Fitting a nanobody to a CinA domain

A threonine sits on a loop of the CinA C-terminal domain-containing protein from Corynebacterium sp. CNJ-954, offering both its hydroxyl and its backbone for hydrogen bonds. Our binder, a nanobody, covers this loop and the neighbouring helices.

The target sequence is: MTDLIAERAQDVVAAARNSGTTIATVETVTGGSLAAAVTAAPGASAVFDRGFIFYHTEAKARGLGIEESLWAENGAVSAPVTEAYSRQLVDHSDAVIGVAITGYAGPGGGSRDNPVGTVFIARFQRPHHTSVQRHVFTGDRDTVRRLAVAQALDDLADLVSKAGSDKERRPR

The starting nanobody, our first lead, is: EVQLVESGGGLVQAGGSLRLSCVASGISLSGILLAWYRQPPGNERDWVATIDKGLTFYADSVKGRFTVSRDNAKNTLYLQMNSLEPEDTATYYCWDNKNKIWGQGTLVTVSS

Co-folded model of the target and the binder:
């Protein structure tokens, strides 16, 4: 039985190595599982810069120096906060690309607007490009966390492809 | 015009097997996160299994006994249920997570 998450991580690492692209991650709900998947892949030491894990409420509120008012107004699991984590990678890493993840994996938590299964994944590409997508995954806590890792790996694959194309289109 | 239609339910003795099908029309299931839920009599719907991009996940109560799969050529989601127990008695529904569509349900009754 092939481990498809490991396979995706291997593909991301191989592509990043081939293009000279470096990767950073910010994780809350996934607890470091994304960084673990990436660093388990052969060749990861050439491309993985660093990962940040913010799990307890106070750590999330102040992680990577995001403004307190931002999380107070939006909540720790939100598009604005998740995108802010990814934006902070410009000053807190040397990576060319990255992703940030927040979410409610359950069984508790969630809100009417963001029920259990809600995961925000923000993308970062140096120097300043960010975006964020909202997902609502179906399953128990472990399933939501693993689906979030799989989606983040797909996002990294897309970012690696974009980073390679941008270098080719920037002649001296 | 978009429909999900489950079939394959019925009465089976404990220890038996059933294969449920969910056929889609009006949409392609390819690339979509799909799930099975079940609603035991007098209870709420419970998550059973999820399939997305080749990844499969199962509720603890069915792990090792049920297998979710898809056939993109037939636009069909399957649930193979083995070693059925009376506690598996429920109406089973397929769920299209992208389009937020439920099927009509198919009743499974497991007798002891």
């Amino acid at each position: 039985m092939t481990d498809l998450i490991a396979e995706r991580a291997q593909d991301v690492v191989a592509a990043a190595r081939n293009s000279g692209t470096t990767i950073a991650t910010v994780e809350t709900v996934t607890g470091g599982s994304l960084a673990a998947a990436v660093t388990a892949a052969p060749g990861a030491s050439a491309v993985f810069d660093r990962g940040f894990i913010f799990y307890h409420t106070e750590a999330k509120a102040r992680g990577l120096g995001i403004e307190e008012s931002l999380w107070a107004e939006n909540g720790a699991v939100s598009a604005p906060v998740t995108e802010a984590y990814s934006r902070q990678l410009v000053d807190h890493s040397d990576a060319v690309i990255g992703v940030a993840i927040t979410g409610y994996a359950g069984p508790g938590g969630g809100s009417r607007d963001n029920p259990v299964g809600t995961v925000f994944i923000a993308r970062f590409q140096r120097p300043h490009h960010t975006s964020v997508q909202r997902h609502v995954f179906t399953g128990d806590r472990d399933t939501v966390r693993r689906l979030a890792v799989a989606q983040a790996l797909d996002d990294l694959a897309d970012l690696v492809s974009k980073a390679g194309s941008d270098k080719e289109r920037r002649p001296r | 015009e978009v429909q999900l239609v489950e079939s394959g339910g019925g009465l089976v003795q404990a220890g038996g097997s059933l294969r449920l099908s969910c056929v889609a029309s009006g949409i392609s299931l390819s690339g979509i996160l799909l799930a099975w839920y079940r609603q035991p009599p007098g209870n709420e719907r419970d998550w059973v299994a999820t399939i997305d991009k080749g990844l499969t996940f199962y509720a603890d109560s069915v792990k090792g006994r049920f297998t979710v799969s898809r056939d993109n050529a037939k636009n069909t989601l399957y649930l193979q249920m083995n070693s059925l127990e009376p506690e598996d008695t429920a109406t089973y529904y397929c769920w299209d997570n992208k389009n937020k569509i439920w099927g009509q349900g198919t009743l499974v009754t497991v007798s002891s």

Numbering runs sequentially along each chain, with no antibody scheme, making that threonine Thr138. All structures and outcomes here are computed rather than measured, with each effect drawn from a comparison of predicted interfaces.

Problem: The binder's Leu55, in the CDR2 loop, rests against the target's Leu4 and Ile5. Does changing Leu55 to Tyr gain or lose predicted affinity?

Solution: It loses a great deal, and the mutant has no reliable modelled pose. An aromatic ring may be too bulky for this aliphatic patch of helix.

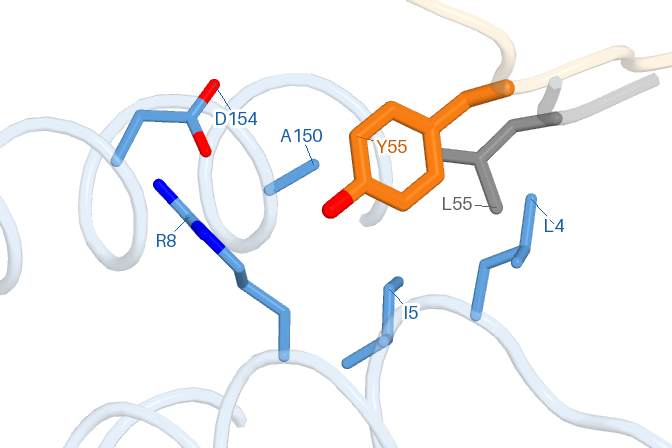
Leu55 to Tyr, with the old side chain gray, the new one orange, and target residues including Leu4 and Ile5 blue. These views use one predicted model apiece and draw its polar contacts as dashes; the text follows the consensus of the predictions, so the two can differ.

Problem: The binder's Thr50, in CDR2, hydrogen bonds to the backbone of target Thr138. Is the binder improved by changing Thr50 to Gln?

Solution: It appears not; predicted binding worsens sharply, and the binder's placement becomes uncertain. Glutamine can form hydrogen bonds too, but is probably too long for this one.

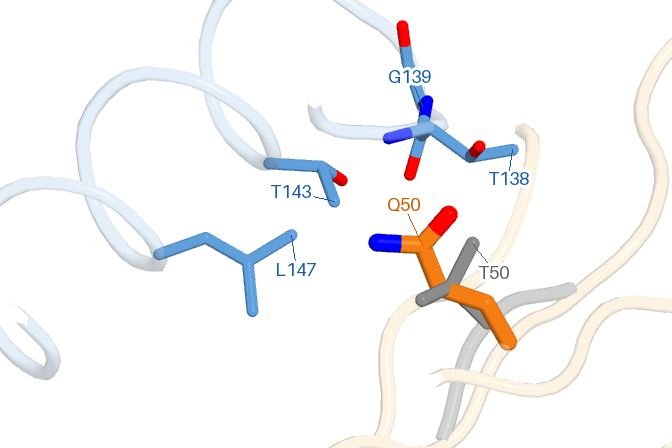
Thr50 to Gln, overlaid on the lead's pose near target Thr138 and Gly139.

Problem: The binder's Gly54, in CDR2, only grazes target Leu4. Is Gly54 to Leu favourable or unfavourable for binding?

Solution: Strongly unfavourable, by prediction. Leucine makes no more of Leu4 than glycine does. Binder Ala35 gains contact with target Thr138, but binder Lys53 loses its backbone hydrogen bond to target Arg8. Glycine may permit a loop shape that leucine strains.

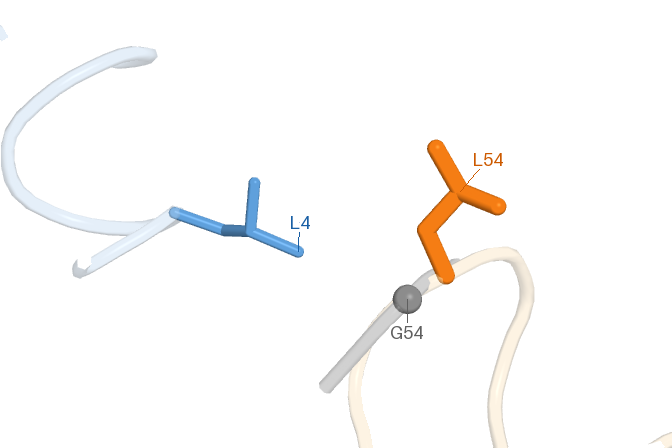
Gly54 to Leu beside target Leu4.

Problem: The binder's Phe57, in CDR2, lies against Thr143, Arg146 and Leu147 on a target helix. Does Phe57 to Trp gain or lose affinity?

Solution: Predicted affinity falls steeply, and no convincing complex emerges. The larger double ring may not fit where the phenyl ring sits.

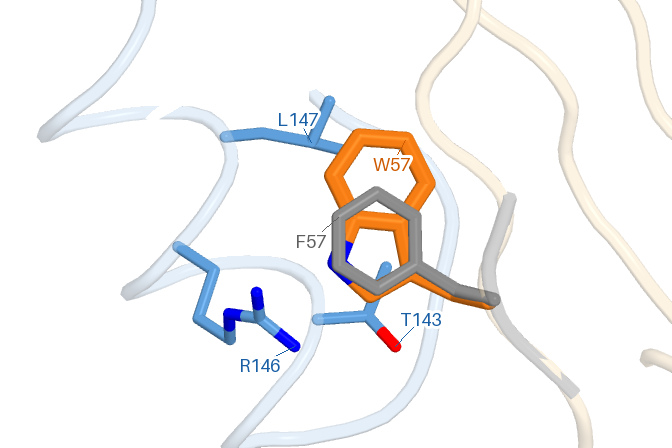
Phe57 to Trp, overlaid on the lead's pose against target Thr143, Arg146 and Leu147.

Problem: The binder's Leu33, in CDR1, touches target Leu147. Does changing Leu33 to Tyr improve the design?

Solution: It appears not; computed binding is much worse, with no dependable pose. A rigid ring may crowd the space between the target's helix and loop.

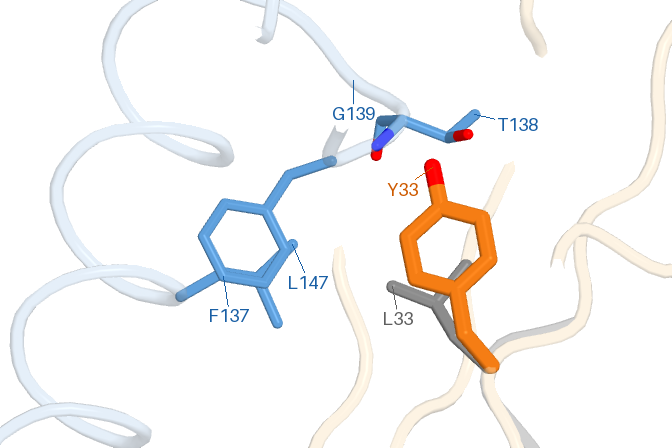
Leu33 to Tyr, overlaid on the lead's pose near target Phe137, Thr138 and Leu147.

Problem: Phenylalanine offers that same Leu147 contact a ring without the hydroxyl. Is Leu33 to Phe in the binder favourable or unfavourable?

Solution: It is predicted to be very unfavourable, again leaving the pose unresolved. This suggests that tyrosine's trouble lies in its ring more than its hydroxyl.

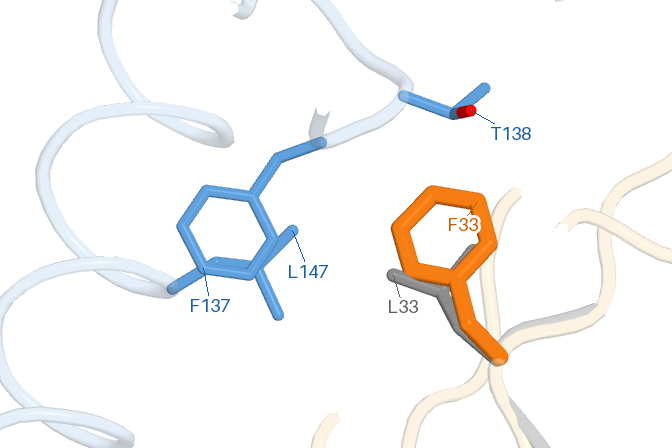
Leu33 to Phe, overlaid on the lead's pose near target Phe137, Thr138 and Leu147.

Problem: The ring of binder Phe57 spans target Thr143, Arg146 and Leu147. Does shrinking Phe57 to Val gain or lose affinity?

Solution: It loses heavily in the prediction, and the binder finds no clear position. Valine is hydrophobic but probably too short to cover this stretch of helix.

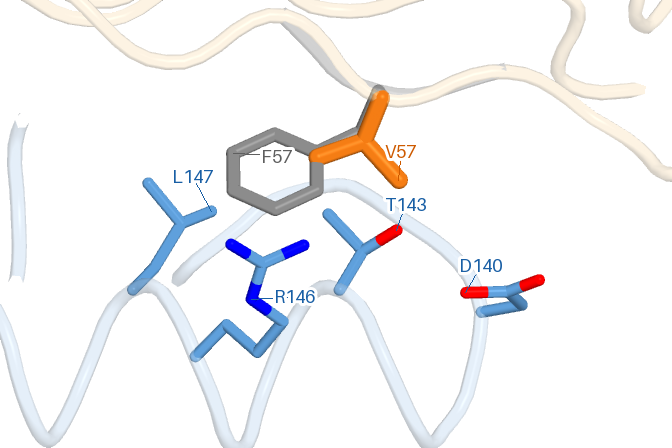
Phe57 to Val, overlaid on the lead's pose near target Thr143, Arg146 and Leu147.

Problem: The binder's Lys53, in CDR2, leans on target Arg8 and bonds to it through the backbone. It also hydrogen bonds to target Gln151 and forms a salt bridge with Asp154. Is Lys53 to Asp an improvement?

Solution: It appears not; modelled binding is far worse, with no trustworthy pose. Aspartate lacks lysine's reach, and its negative charge likely repels Asp154.

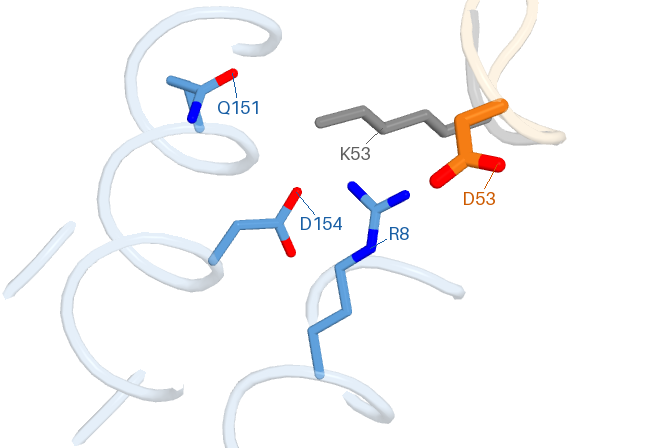
Lys53 to Asp, overlaid on the lead's pose near target Arg8, Gln151 and Asp154.

Problem: Binder Leu33, against target Leu147, can be swapped for its isomer. Is Leu33 to Ile favourable or unfavourable?

Solution: Highly unfavourable, as computed, and the mutant cannot be placed reliably. Branching next to the backbone may fit poorly, and hydrophobicity alone seems insufficient here.

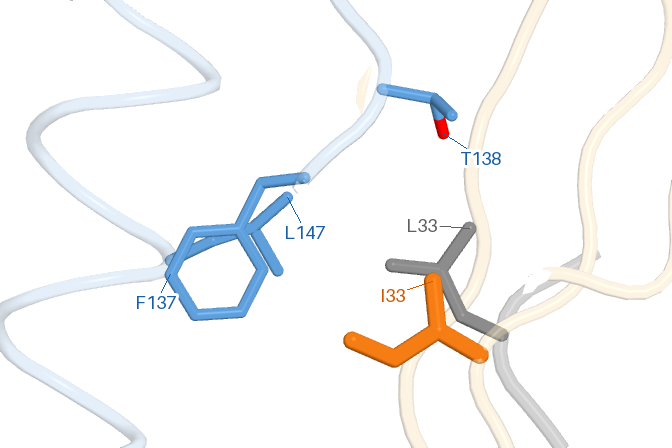
Leu33 to Ile near target Phe137, Thr138 and Leu147.

Problem: Changing binder Leu33 to Glu puts a charged side chain where a nonpolar one touches target Leu147. Does this mutant gain or lose affinity?

Solution: It gains predicted affinity and becomes the current lead. Glu33 lies against target Phe137 and Thr138, hydrogen bonding to both the backbone and side chain of Thr138. Binder Ala35 also meets Thr138, and binder Lys53 settles against target Gln151. A carboxylate seems to suit the polar edge of this loop better than leucine does.

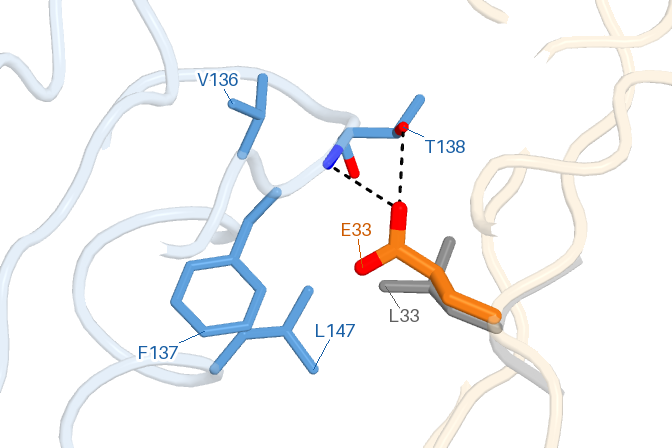
Leu33 to Glu near target Val136, Phe137, Thr138 and Leu147.

Problem: In the current lead, Asn97 of CDR3 hydrogen bonds to target Thr138 and the backbone of target Val136. Is the binder improved by Asn97 to Phe?

Solution: It appears not; expected binding drops sharply, and no settled pose is found. Phenylalanine's side chain can make neither bond and may cover polar groups that need partners.

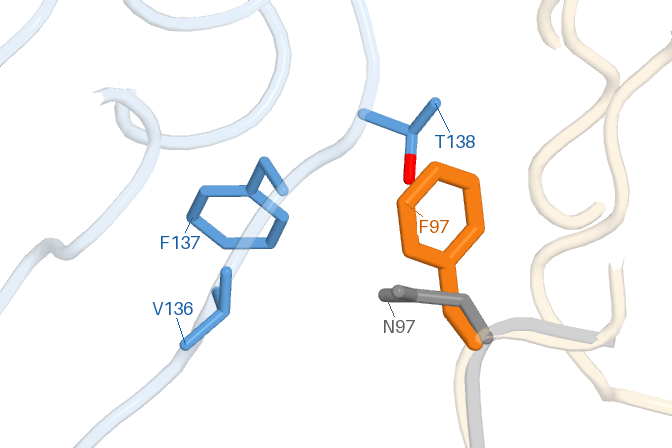
Asn97 to Phe, overlaid on the lead's pose near target Val136, Phe137 and Thr138.

Problem: Changing binder Phe57 to Tyr adds a hydroxyl to the ring touching target Thr143, Arg146 and Leu147. Is that favourable or unfavourable?

Solution: The prediction is strongly unfavourable, with the binder's position in doubt. There may be neither room nor a partner for the hydroxyl.

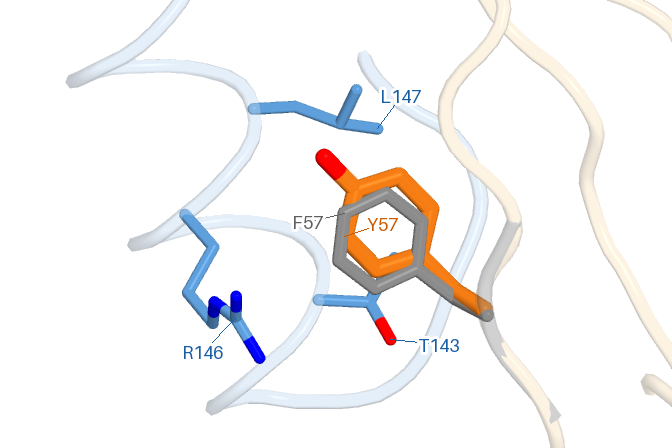
Phe57 to Tyr, overlaid on the lead's pose against target Thr143, Arg146 and Leu147.

Problem: Changing binder Phe57 to Leu offers the same helix a nonpolar side chain with no ring. Does it gain or lose affinity against the current lead?

Solution: It loses much predicted affinity. Leucine still touches target Thr143, Arg146 and Leu147, so the contacts do not explain the loss. Perhaps a flat ring fits them more closely.

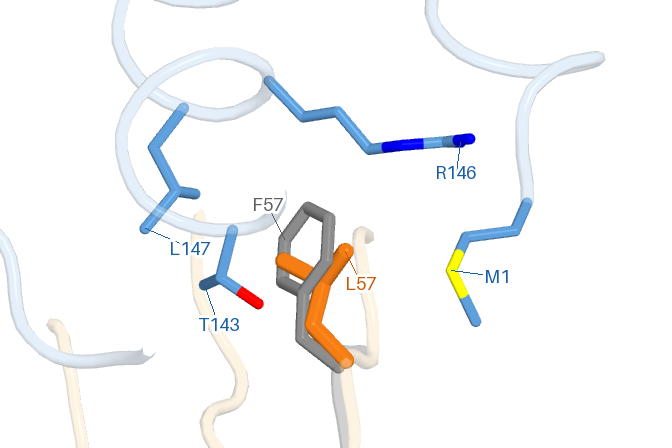
Phe57 to Leu near target Met1, Thr143, Arg146 and Leu147.

Problem: Binder Thr50 bonds to the backbone of target Thr138. Does Thr50 to Ser, which removes only a methyl group, improve the binder?

Solution: It appears not; modelled binding is much weaker. Ser50 bonds to the side chain of Thr138 instead. Binder Asn97 trades its hydrogen bond with Thr138 for simple contact, and binder Tyr37 loses touch with that threonine. The missing methyl may help fill the space beside the loop, though the contacts alone do not establish a cause.

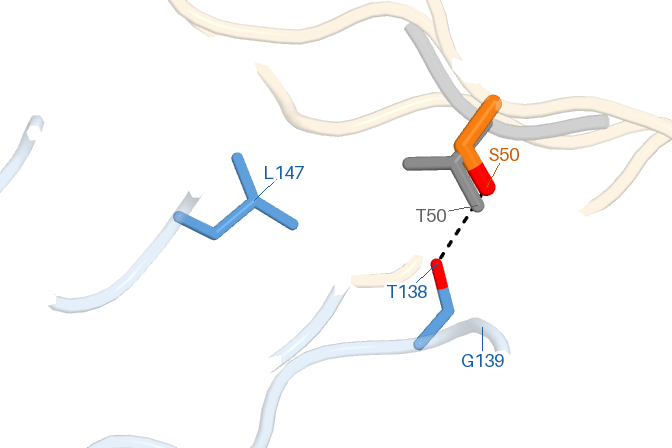
Thr50 to Ser near target Thr138, Gly139 and Leu147.

Problem: Changing binder Thr50 to Pro removes the hydroxyl facing the backbone of target Thr138. Is this favourable or unfavourable?

Solution: Very unfavourable, according to the prediction. Binder Pro50 and Trp47 touch Thr138, and binder Lys53 reaches target Phe137. However, binder Glu33 loses its hydrogen bonds to Thr138 and its contact with Phe137. Proline probably distorts the local backbone, and the new packing does not seem to compensate.

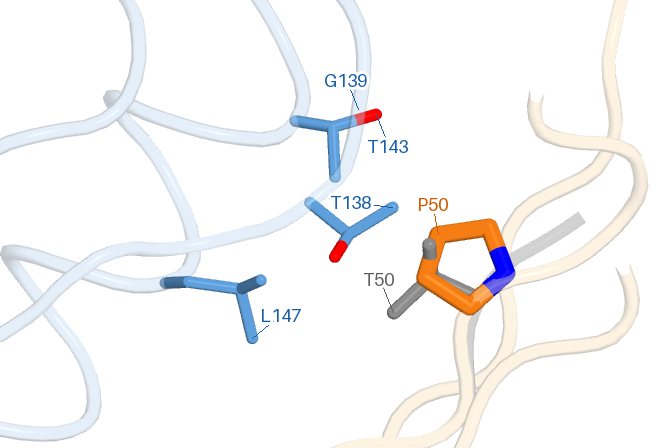
Thr50 to Pro near target Thr138, Gly139, Thr143 and Leu147.

Problem: Binder Glu33 touches target Phe137 and Thr138 and hydrogen bonds to the latter. Does shortening Glu33 to Asp gain or lose affinity?

Solution: It gains predicted affinity, and this mutant becomes the current lead. Yet Asp33 makes no consistent contact with the target. Binder Thr50 now bonds to the side chain of Thr138, binder Asn97 swaps its bond there for packing, and binder Tyr37 loses its contact there. Similar shifts accompany the much poorer Ser50 mutant, so they do not explain the gain. A short acidic residue may simply leave the target loop more room.

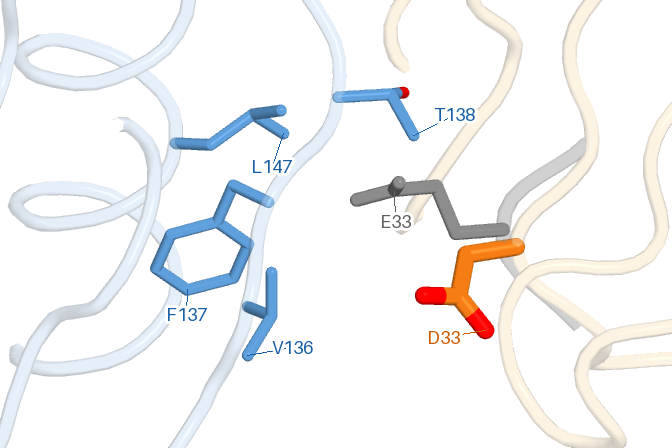
Glu33 to Asp near target Val136, Phe137, Thr138 and Leu147.

Problem: Binder Leu55 still rests on target Leu4 and Ile5. Is the current lead improved by Leu55 to Lys?

Solution: It appears not; computed binding worsens greatly, leaving no credible pose. A charged tip is probably a poor match for this greasy patch.

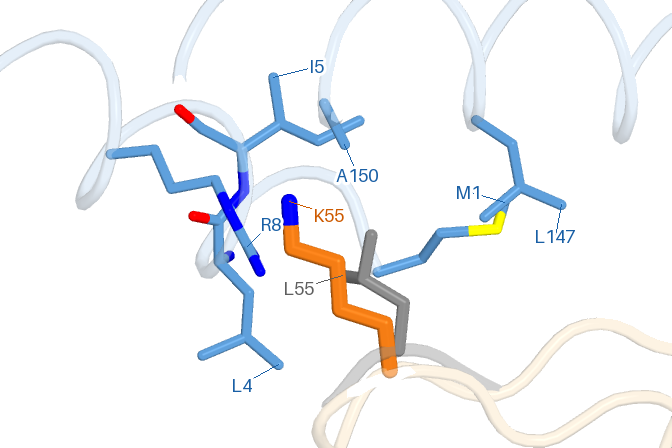
Leu55 to Lys, overlaid on the lead's pose near target Leu4, Ile5 and Arg8.

Problem: The binder's Asp52, in CDR2, sits against target Leu147. Is Asp52 to Thr favourable or unfavourable?

Solution: Unfavourable by a wide predicted margin. Thr52 hardly reaches Leu147, and binder Lys53 no longer lies against target Gln151. Aspartate may hold CDR2 in a shape that positions its neighbour.

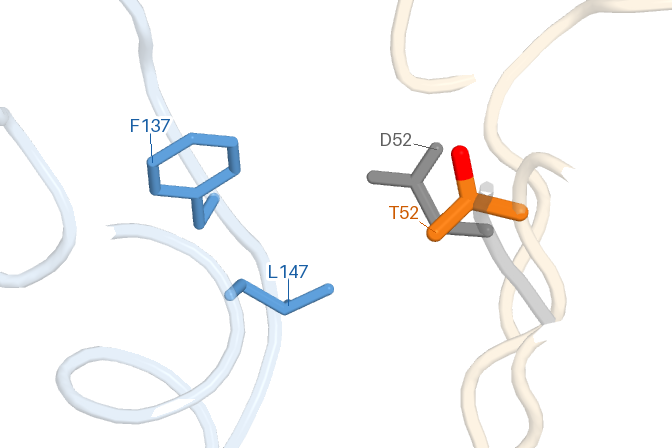
Asp52 to Thr near target Phe137 and Leu147.

The best design differs from the start only by Leu33 to Asp, reached by way of glutamate. It is predicted to bind far better than the starting nanobody, through a confidently modelled interface.

Its sequence is: EVQLVESGGGLVQAGGSLRLSCVASGISLSGIDLAWYRQPPGNERDWVATIDKGLTFYADSVKGRFTVSRDNAKNTLYLQMNSLEPEDTATYYCWDNKNKIWGQGTLVTVSS

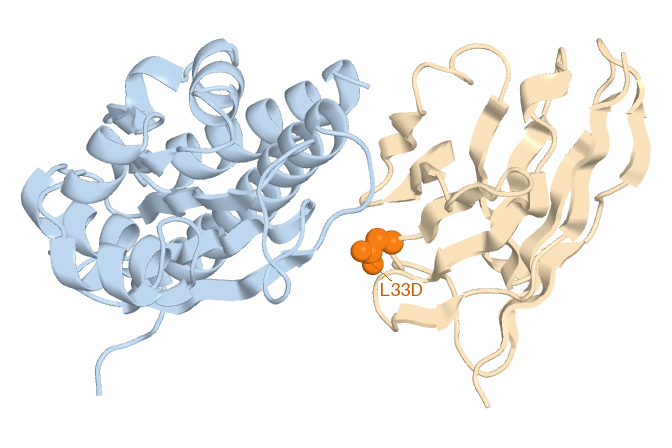
The final complex, with the target pale blue, the binder pale orange and the binder's Asp33 as orange spheres.

So what does this target want from a binder? Around its Thr138 loop, the predictions favour compact polar side chains: Thr50 bonding to Thr138, Asn97 bonding to the backbone of target Val136, and an acid at binder position 33, preferably aspartate. The binder's framework Trp47 covers target Gly139, Asp140 and Thr143, while its Asp60 sits near the like-charged Asp140, though no mutant tests either position.

Along the helices, the predictions favour closely matched shapes. Binder Phe57 supplies a plain phenyl ring for target Thr143, Arg146 and Leu147, and binder Leu55 an aliphatic partner for target Leu4 and Ile5. The binder's long, positive Lys53 bonds to target Gln151 and, through the backbone, Arg8, although its starting salt bridge is absent from the final model. Its neighbours Asp52 and Gly54 are best kept.

In the binder, the predictions argue against aromatic rings at 33, 55 and 97, isoleucine at 33, lysine at 55 and aspartate at 53. They also disfavour every tested replacement of Thr50 or Phe57, even those as modest as removing a methyl or adding a hydroxyl.